Target, XoxI from Streptomyces: MATTTASLDLPQDPDRVWQLIGGFGSLPDWLPYIPESELSEGGRVRRLTNQDGSVIIERLQAFDHDARSYSYAIEQAPFPVTGYLSTLRVHAVPGSPHASRVEWSGTFTPAGVGDAEAEDLFHGIYTDGLAALEKTMGA

Starting nanobody (both chains numbered sequentially): QLQLVESGGGLVQAGGSLRLSCTASGSAQALGWFRQGPGKEREFVASIITIDGNTYYVDSVKGRFTISRDNAKNTLYLQMNSLKSEDTAVYYCAAGNPYFGPRSGHWGKGTRVTVSS

Co-folded model of the target and the binder:
């Protein structure tokens, strides 16, 4: 129903960026406020535990190494949405082999909140995560 | 840049109550309280998600502490009842988002709570 996207341009080639962010279990490697990501079900499920004891469980829906993308759904999280599907993707920049665009997007159905409120929530999450990526990569 | 200012700390006898306040200069998607007791690491106390009002608490304060927010004043509160000596700490207001938690953003300078027996 609702959708949002955030993006970040980086001065690193797409394979280098994907090497850091492309593993479904790799969030702690580039998101300093995600201390643990535990994989289960053969790597298809990740369990993120916050210091307050809250848990986010996410399921891998699609993974395409050659396209440098993966998509995932929420199985358990304290967000006011249903049908959440998110995609993380690293784009090459035509004519710029040492540059990338990272795109983090989501589609979802708001539950108990308006479309704009839900879109702002996830846009904020994605922009905060991409800002952390930018800092980690030294850009 | 988001700034957070805590107030309301002080000296209180065990069993007593205090209300902490945190005034924010901007908006955040998750707000919370952390505390650091003598010789301890900073620990999570409570958080609130601003979009839907959902709240979370560390087990040791459940039933005694209540986090709340006044949207019009952009102010976060922590009502602390039935205080115990182990609640003695510097209390910090924090802001962030609900995926990374309130500590992912900014911290206040803290307000000191001392619980005497």
């Amino acid at each position: 129903m609702a959708t949002t996207t955030a993006s970040l341009d980086l001065p690193q080639d797409p394979d280098r960026v994907w090497q850091l962010i492309g593993g479904f279990g790799s969030l702690p490697d580039w998101l300093p406020y995600i201390p643990e990501s535990e994989l289960s079900e053969g790597g298809r499920v990740r369990r993120l535990t916050n210091q307050d004891g809250s848990v986010i469980i996410e399921r891998l829906q699609a993974f395409d190494h050659d396209a440098r993308s993966y998509s995932y759904a929420i199985e358990q999280a304290p967000f006011p949405v249903t049908g959440y599907l998110s995609t993380l993707r690293v784009h090459a920049v035509p004519g710029s082999p040492h540059a990338s665009r990272v795109e983090w997007s989501g589609t979802f159905t708001p539950a108990g909140v308006g479309d704009a409120e839900a879109e702002d929530l996830f846009h904020g999450i994605y922009t905060d995560g991409l800002a952390a990526l930018e800092k980690t990569m030294g850009a | 840049q988001l700034q957070l200012v805590e107030s309301g700390g002080g000296l209180v006898q065990a069993g007593g109550s205090l209300r902490l306040s945190c005034t924010a200069s901007g908006s955040a998607q998750a707000l919370g309280w952390f505390r650091q007791g003598p010789g301890k690491e900073r620990e999570f106390v409570a958080s609130i998600i601003t979009i839907d009002g959902n709240t979370y608490y560390v087990d040791s304060v459940k039933g005694r502490f209540t986090i709340s927010r006044d949207n019009a004043k952009n102010t976060l509160y922590l009502q602390m009842n039935s205080l115990k000596s182990e609640d003695t700490a510097v209390y910090y207001c924090a802001a962030g988002n609900p995926y990374f938690g309130p500590r992912s953003g900014h911290w206040g300078k803290g307000t000191r709570v001392t619980v005497s027996s």

No experiments stand behind these structures or binding outcomes; all are computed predictions.

## Variant 1: I51F+P98G

The affinity of I51F+P98G was estimated to be lower than that of the starting design, which was retained. Binder I51 had rested against target P80, V113, E117 and L121, and binder P98 against target F79 and L121. The variant could not be placed reliably. Phenylalanine may have crowded its site, or glycine may have loosened a loop that proline had stiffened.

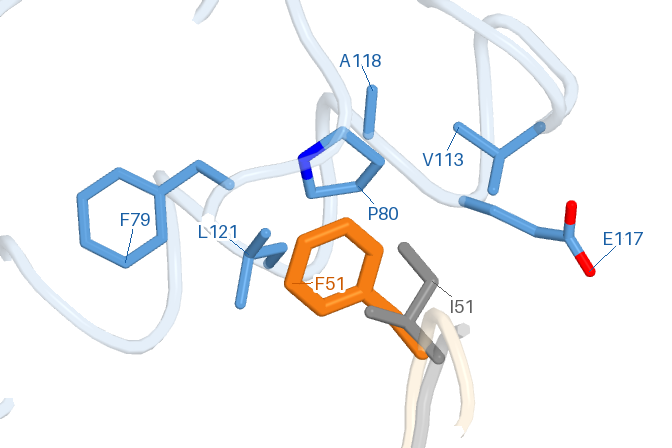
I51F laid onto the earlier pose, with the old side chain in gray, the new one in orange and target residues, including P80, V113, E117 and L121, in blue. Here and below, any dashes link polar atoms that lie close in one sampled model; the discussion ignores those that don't recur across predictions.

## Variant 2: Q29H

Bearing Q29H, the binder was predicted to bind more strongly, and it became the best design so far. Glutamine had hydrogen-bonded to the backbone of target helix residues D120 and L121. Histidine kept the D120 bond and lay against both residues, where glutamine had packed only against L121, so its compact ring may have fitted the helix better. Elsewhere, binder R103 traded packing on target Q51 for a salt bridge with target D128, and binder S104 eased away from target Y33.

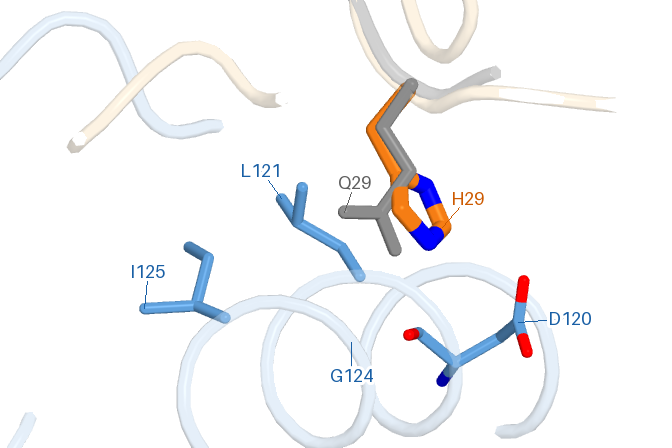
Q29H beside target D120, L121, G124 and I125.

## Variant 3: Y99L+R103D

Y99L+R103D seemed to hurt predicted binding badly and was dropped. Binder Y99 had sat among the hydrophobic target residues I34, L48, I56, F79 and I125, with a hydrogen bond to E58. Leucine reached only target Y33. Binder D103 lost the salt bridge to target D128 and found no lasting partner. Emptying the tyrosine's pocket was a likely cause, although the two changes were not separated.

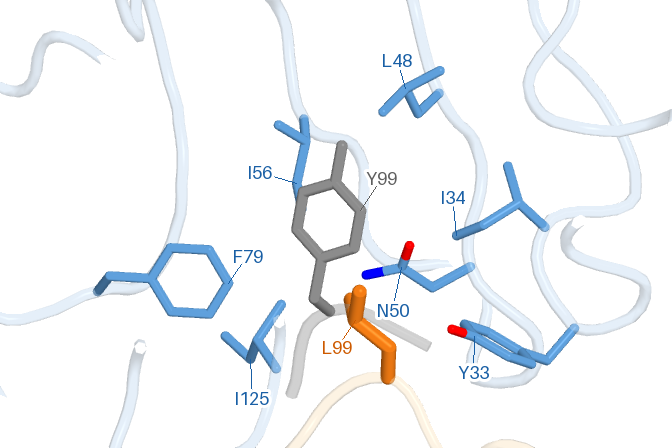
Y99L with target Y33, I34, L48, I56, F79 and I125.

## Variant 4: F100L+P102E+R103S

With F100L+P102E+R103S, the modelled binder held the target far less firmly than the Q29H design, which stayed in place. Binder F100 had nestled among target L31, Y33, I34, I125, D128 and G129. The variant docked differently, with L100 against target L48 and S103 grazing target I56 and I57. Binder E102 made a backbone hydrogen bond to target A73 but lay near the like-charged E75. The shift could not be assigned to any single change.

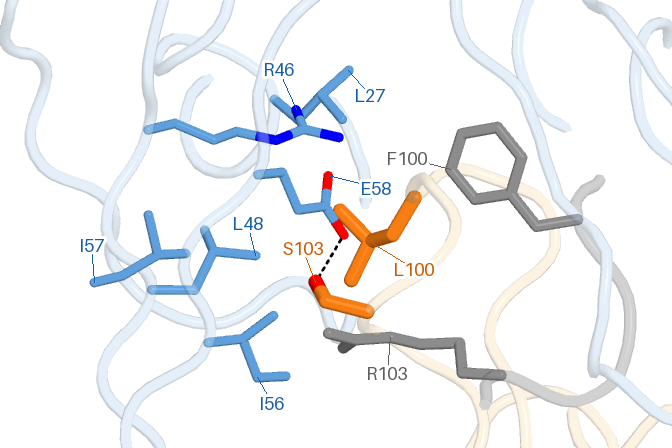
F100L+R103S near target L48, I56 and I57, with the old binder laid onto the new pose.

## Variant 5: Y99H+R103D

The estimated affinity of Y99H+R103D was far below that of the best design so far, and neither change was kept. No dependable structure of the complex emerged. Histidine is shorter and more polar than tyrosine, so it may have neither filled the hydrophobic pocket nor reached target E58. Aspartate also put a negative charge where the binder's arginine had paired with target D128.

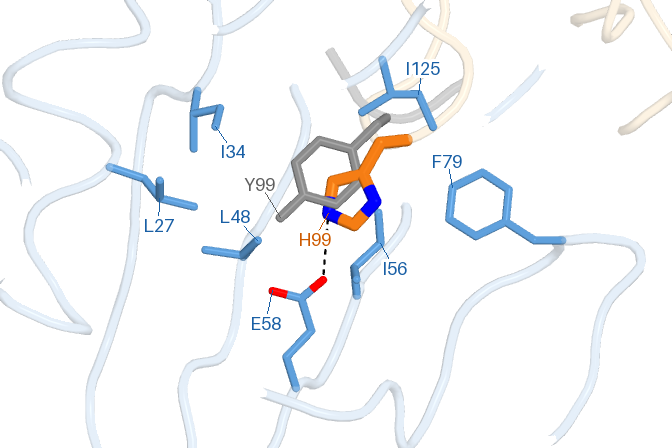
Y99H among target I34, L48, I56, E58, F79 and I125.

## Variant 6: H29W+P98I+F100M

Carrying H29W+P98I+F100M, the binder was predicted to bind far less strongly and was set aside. The changes replaced the histidine on target D120 and L121, the proline on target F79 and L121, and the phenylalanine near target L31 and I34. The new binding mode was uncertain. Added bulk, lost loop rigidity and a missing aromatic ring were all possible causes.

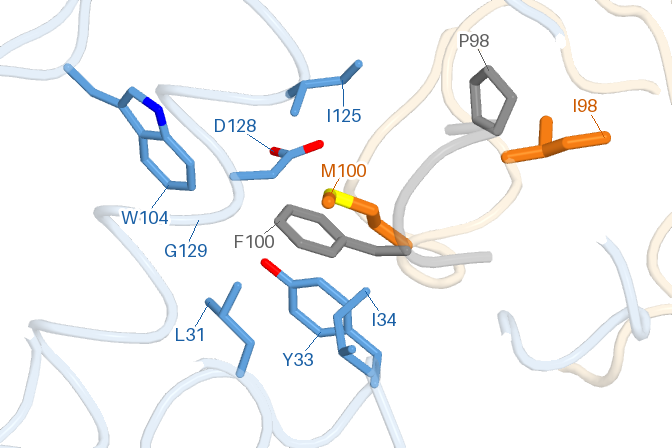
F100M+P98I with target L31, Y33, I34, I125 and D128.

## Variant 7: N97L+Y99Q+R103Q

N97L+Y99Q+R103Q appeared to damage predicted binding severely and was not carried forward. Binder N97 had hydrogen-bonded to target D128, which a leucine side chain cannot do. Glutamine offered neither the ring of binder Y99 nor the charge of R103. Without a trustworthy pose, the cost of each loss remained unknown.

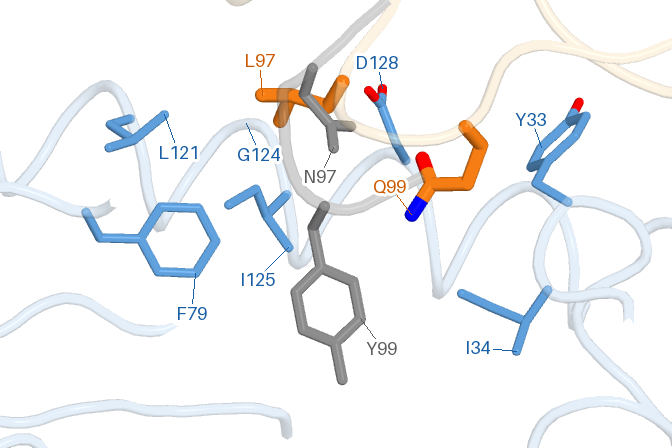
Y99Q+N97L laid onto the earlier pose, near target I34, F79, I125 and D128.

## Variant 8: H29Y

With H29Y, the binder was computed to hold the target far less firmly, so histidine stayed. Binder H29 had lain against target D120 and L121 and bonded to the D120 backbone, whereas the tyrosine variant had no well-defined placement. This single change showed that a ring alone was not enough. Tyrosine may have been too long to sit against the helix and make the same bond.

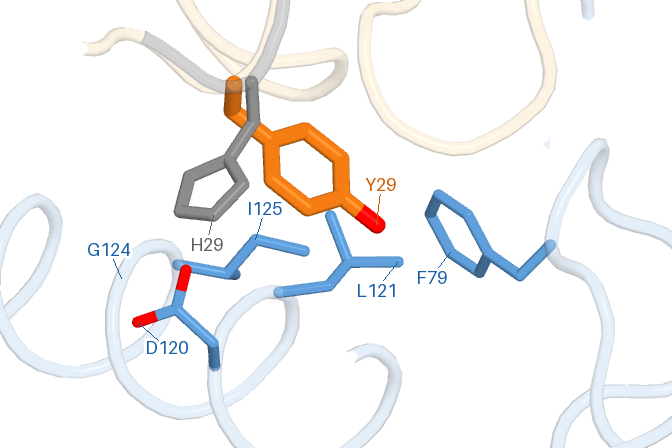
H29Y laid onto the earlier pose, beside target D120, L121, G124 and I125.

## Variant 9: P98Y+R103N

Affinity for P98Y+R103N was estimated to be far lower than for the best design so far, and the pair was dropped. Binder P98 had fitted against target F79 and L121, where a large tyrosine may have lacked room. Asparagine could not replace the salt bridge from binder R103 to target D128. The modelled complex was too uncertain to test either explanation.

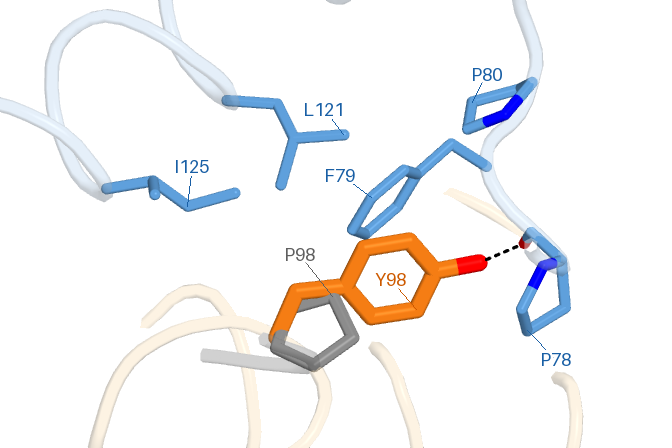
P98Y with target P78, F79, P80 and L121.

## Variant 10: N97P+R103D+S104G

Bearing N97P+R103D+S104G, the binder was expected to bind much more weakly, leaving the Q29H design ahead. Binder N97 and R103 had both engaged target D128, while S104 had only brushed target Y33. No reliable pose was obtained. Proline cannot donate asparagine's hydrogen bond and may have bent the loop, and the new aspartate may have repelled target D128.

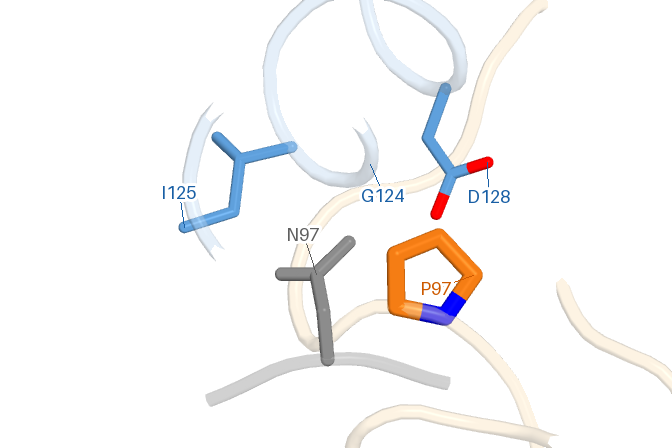
N97P laid onto the earlier pose, near target G124, I125 and D128.

## Variant 11: N54I+Y56T+R103S

N54I+Y56T+R103S seemed to help predicted binding, and all three changes joined Q29H in the best design so far. Binder I54 lightly touched target P78, where asparagine had made no regular contact. Binder position 56 exchanged faint contacts with target D52 and P78 for one with target S54. Binder S103 hydrogen-bonded to target Q51 in place of arginine's contacts with Y33 and D128, and binder S104 settled back onto target Y33.

No change could be credited alone, but the salt bridge was evidently dispensable here. This suggested that the earlier losses involving binder position 103 owed much to the accompanying changes.

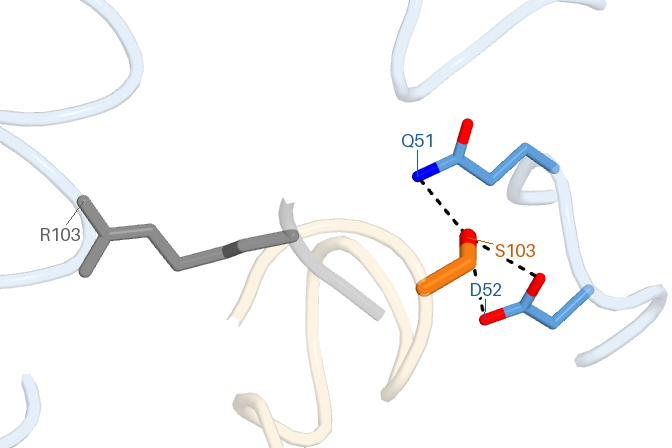
R103S near target Q51 and D52, with the old binder laid onto the new pose.

## Variant 12: I51L+P98H+P102L

With I51L+P98H+P102L, the predicted hold on the target was far weaker than that of the new best design, and the changes were discarded. Binder position 51 moved from target P80 to V113. Binder H98 kept proline's contact with target F79 and added P78, while the backbones of binder H98 and L102 bonded to target N50 and D52, respectively. However, binder F44 came off target D52, and binder I49 off target P78. Those losses may have outweighed the new bonds, though the contacts did not clearly explain so large a drop.

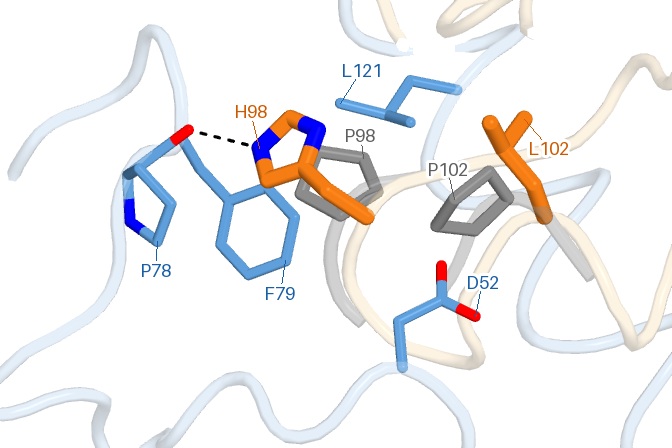
P98H+P102L with target D52, P78, F79 and L121.

## Variant 13: D52V+T56Y

The affinity of D52V+T56Y was estimated to exceed that of the best design so far, and both changes were carried forward. Binder D52 had only skimmed target P78, whereas valine packed against target P80, a nonpolar surface that plausibly suited it better than a charged group. The restored binder Y56 lay against target D52 and S54, where threonine had scarcely reached S54. Binder I51 also gained target E117, while F100 lost target I125. Either change, or both, could have supplied the gain.

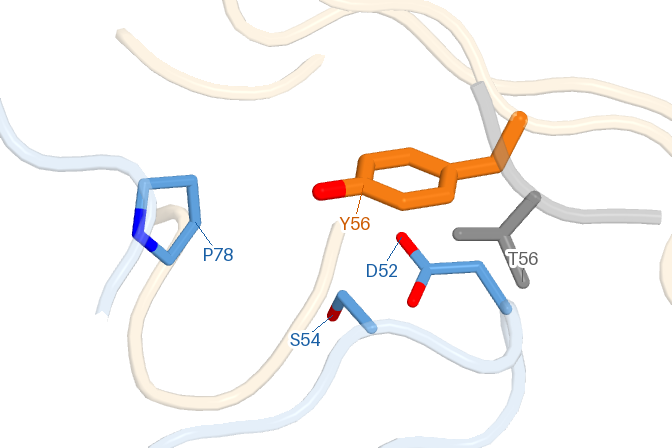
T56Y beside target D52, S54 and P78.

## Variant 14: N97V+P98V+S104W

Carrying N97V+P98V+S104W, the binder was modelled as binding far less strongly, so none of these changes was kept. Binder N97 had bonded to target D128, P98 had met target N50, F79 and L121, and S104 had rested on target Y33. The variant's position was unresolved. Adjacent branched valines may have reshaped the loop while removing the D128 bond, and tryptophan may have been too large for serine's place.

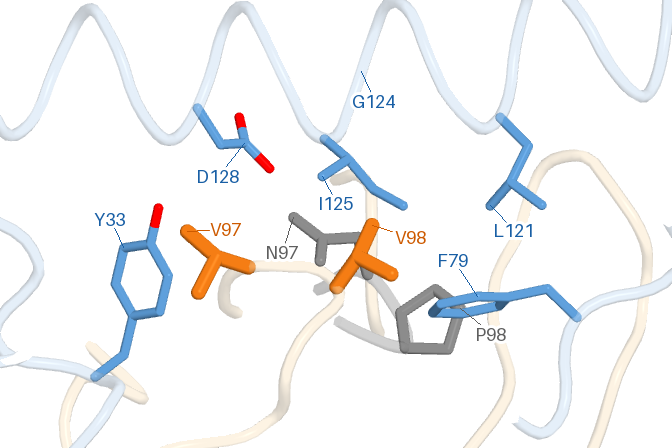
P98V+N97V with target F79, L121, I125 and D128.

## Variant 15: I49L+Y99N+G101D

I49L+Y99N+G101D looked very harmful to computed binding and was set aside. Binder I49 had lain on target P78, G101 had just reached target N50, and Y99 had filled its pocket while bonding to target E58 and N50. No convincing complex was predicted. Asparagine was probably too small and polar for the pocket, in line with the other Y99 replacements, though the other two changes may have contributed.

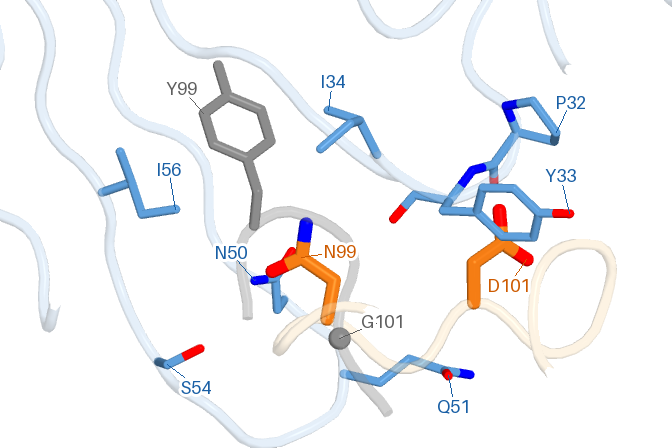
Y99N+G101D laid onto the earlier pose, near target Y33, I34, N50 and I56.

## Variant 16: H29N+V52T+S104K

With H29N+V52T+S104K, the binder was predicted to hold the target much less firmly, and the variant was dropped. Binder H29 had covered target D120 and L121, V52 had met target P80, and S104 had met target Y33. The new contacts could not be established. Asparagine offered less packing surface, threonine added polarity and lysine added length and charge, any of which may have mattered.

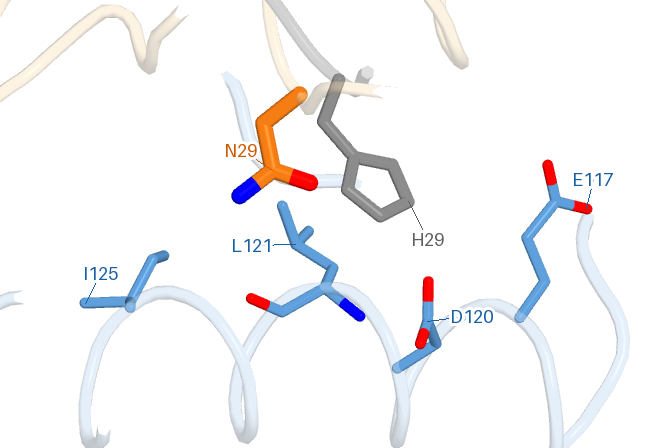
H29N laid onto the earlier pose, beside target E117, D120, L121 and I125.

## Variant 17: F100H

The estimated affinity of F100H fell far below that of the best design so far, so phenylalanine stayed. Binder F100 had packed among target L31, I34, D128 and G129. The variant adopted another pose, in which histidine only grazed target A131. As the sole change, it suggested that this site needed a hydrophobic ring and that a smaller, polar one could not anchor the loop.

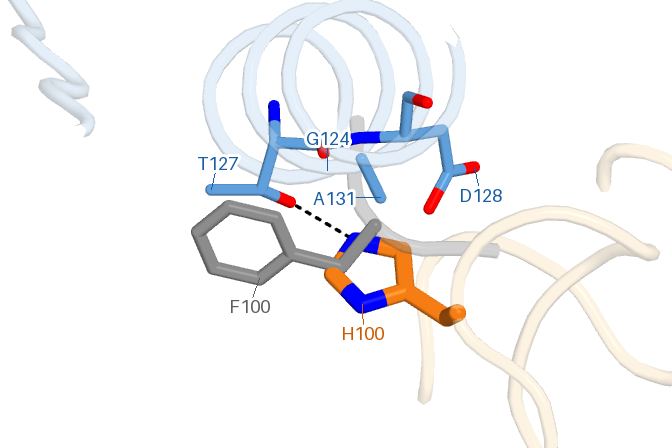
F100H near target G124, T127, D128 and A131, with the old binder laid onto the new pose.

## Final design

The best design overall was variant 13: QLQLVESGGGLVQAGGSLRLSCTASGSAHALGWFRQGPGKEREFVASIITIVGITYYVDSVKGRFTISRDNAKNTLYLQMNSLKSEDTAVYYCAAGNPYFGPSSGHWGKGTRVTVSS

It differed from the start by Q29H+D52V+N54I+R103S, with binder position 56 back at tyrosine. Its predicted binding was far better than that of the start, and its interface was modelled with confidence.

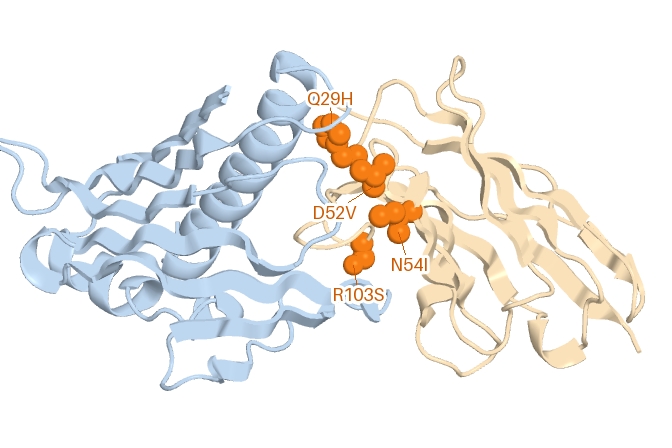
The whole final complex, with the target in pale blue, the binder in pale orange and the side chains that differ from the start as orange spheres.

## What the predictions favored

The predictions favored an intact binder loop from N97 to F100. N97 supplied a hydrogen bond to target D128, and the compact P98 sat on target F79 and L121. Y99 put a large ring into the pocket of target I34, L48, I56, F79 and I125 while bonding to E58, and F100 set a nonpolar ring against target L31 and I34. Every variant that altered these four residues fared worse, although only F100 was changed alone.

Around that core, the favored binder had histidine at 29 against the target helix, and branched hydrophobic residues at 49, 51, 52 and 54 over the patch around target P78 and P80. Aromatic F44 and Y56 packed against target D52, which also took a hydrogen bond from binder S47. Small, polar serines at 103 and 104 met target Q51 and Y33. Among these outer positions, only 29 was tested in isolation.

The predictions argued most directly against tyrosine at binder position 29 and a polar ring at 100. With less certainty, because the changes came in groups, they also disfavored smaller residues at 99, replacement of N97 or P98, aspartate at 103 and bulky side chains at 104.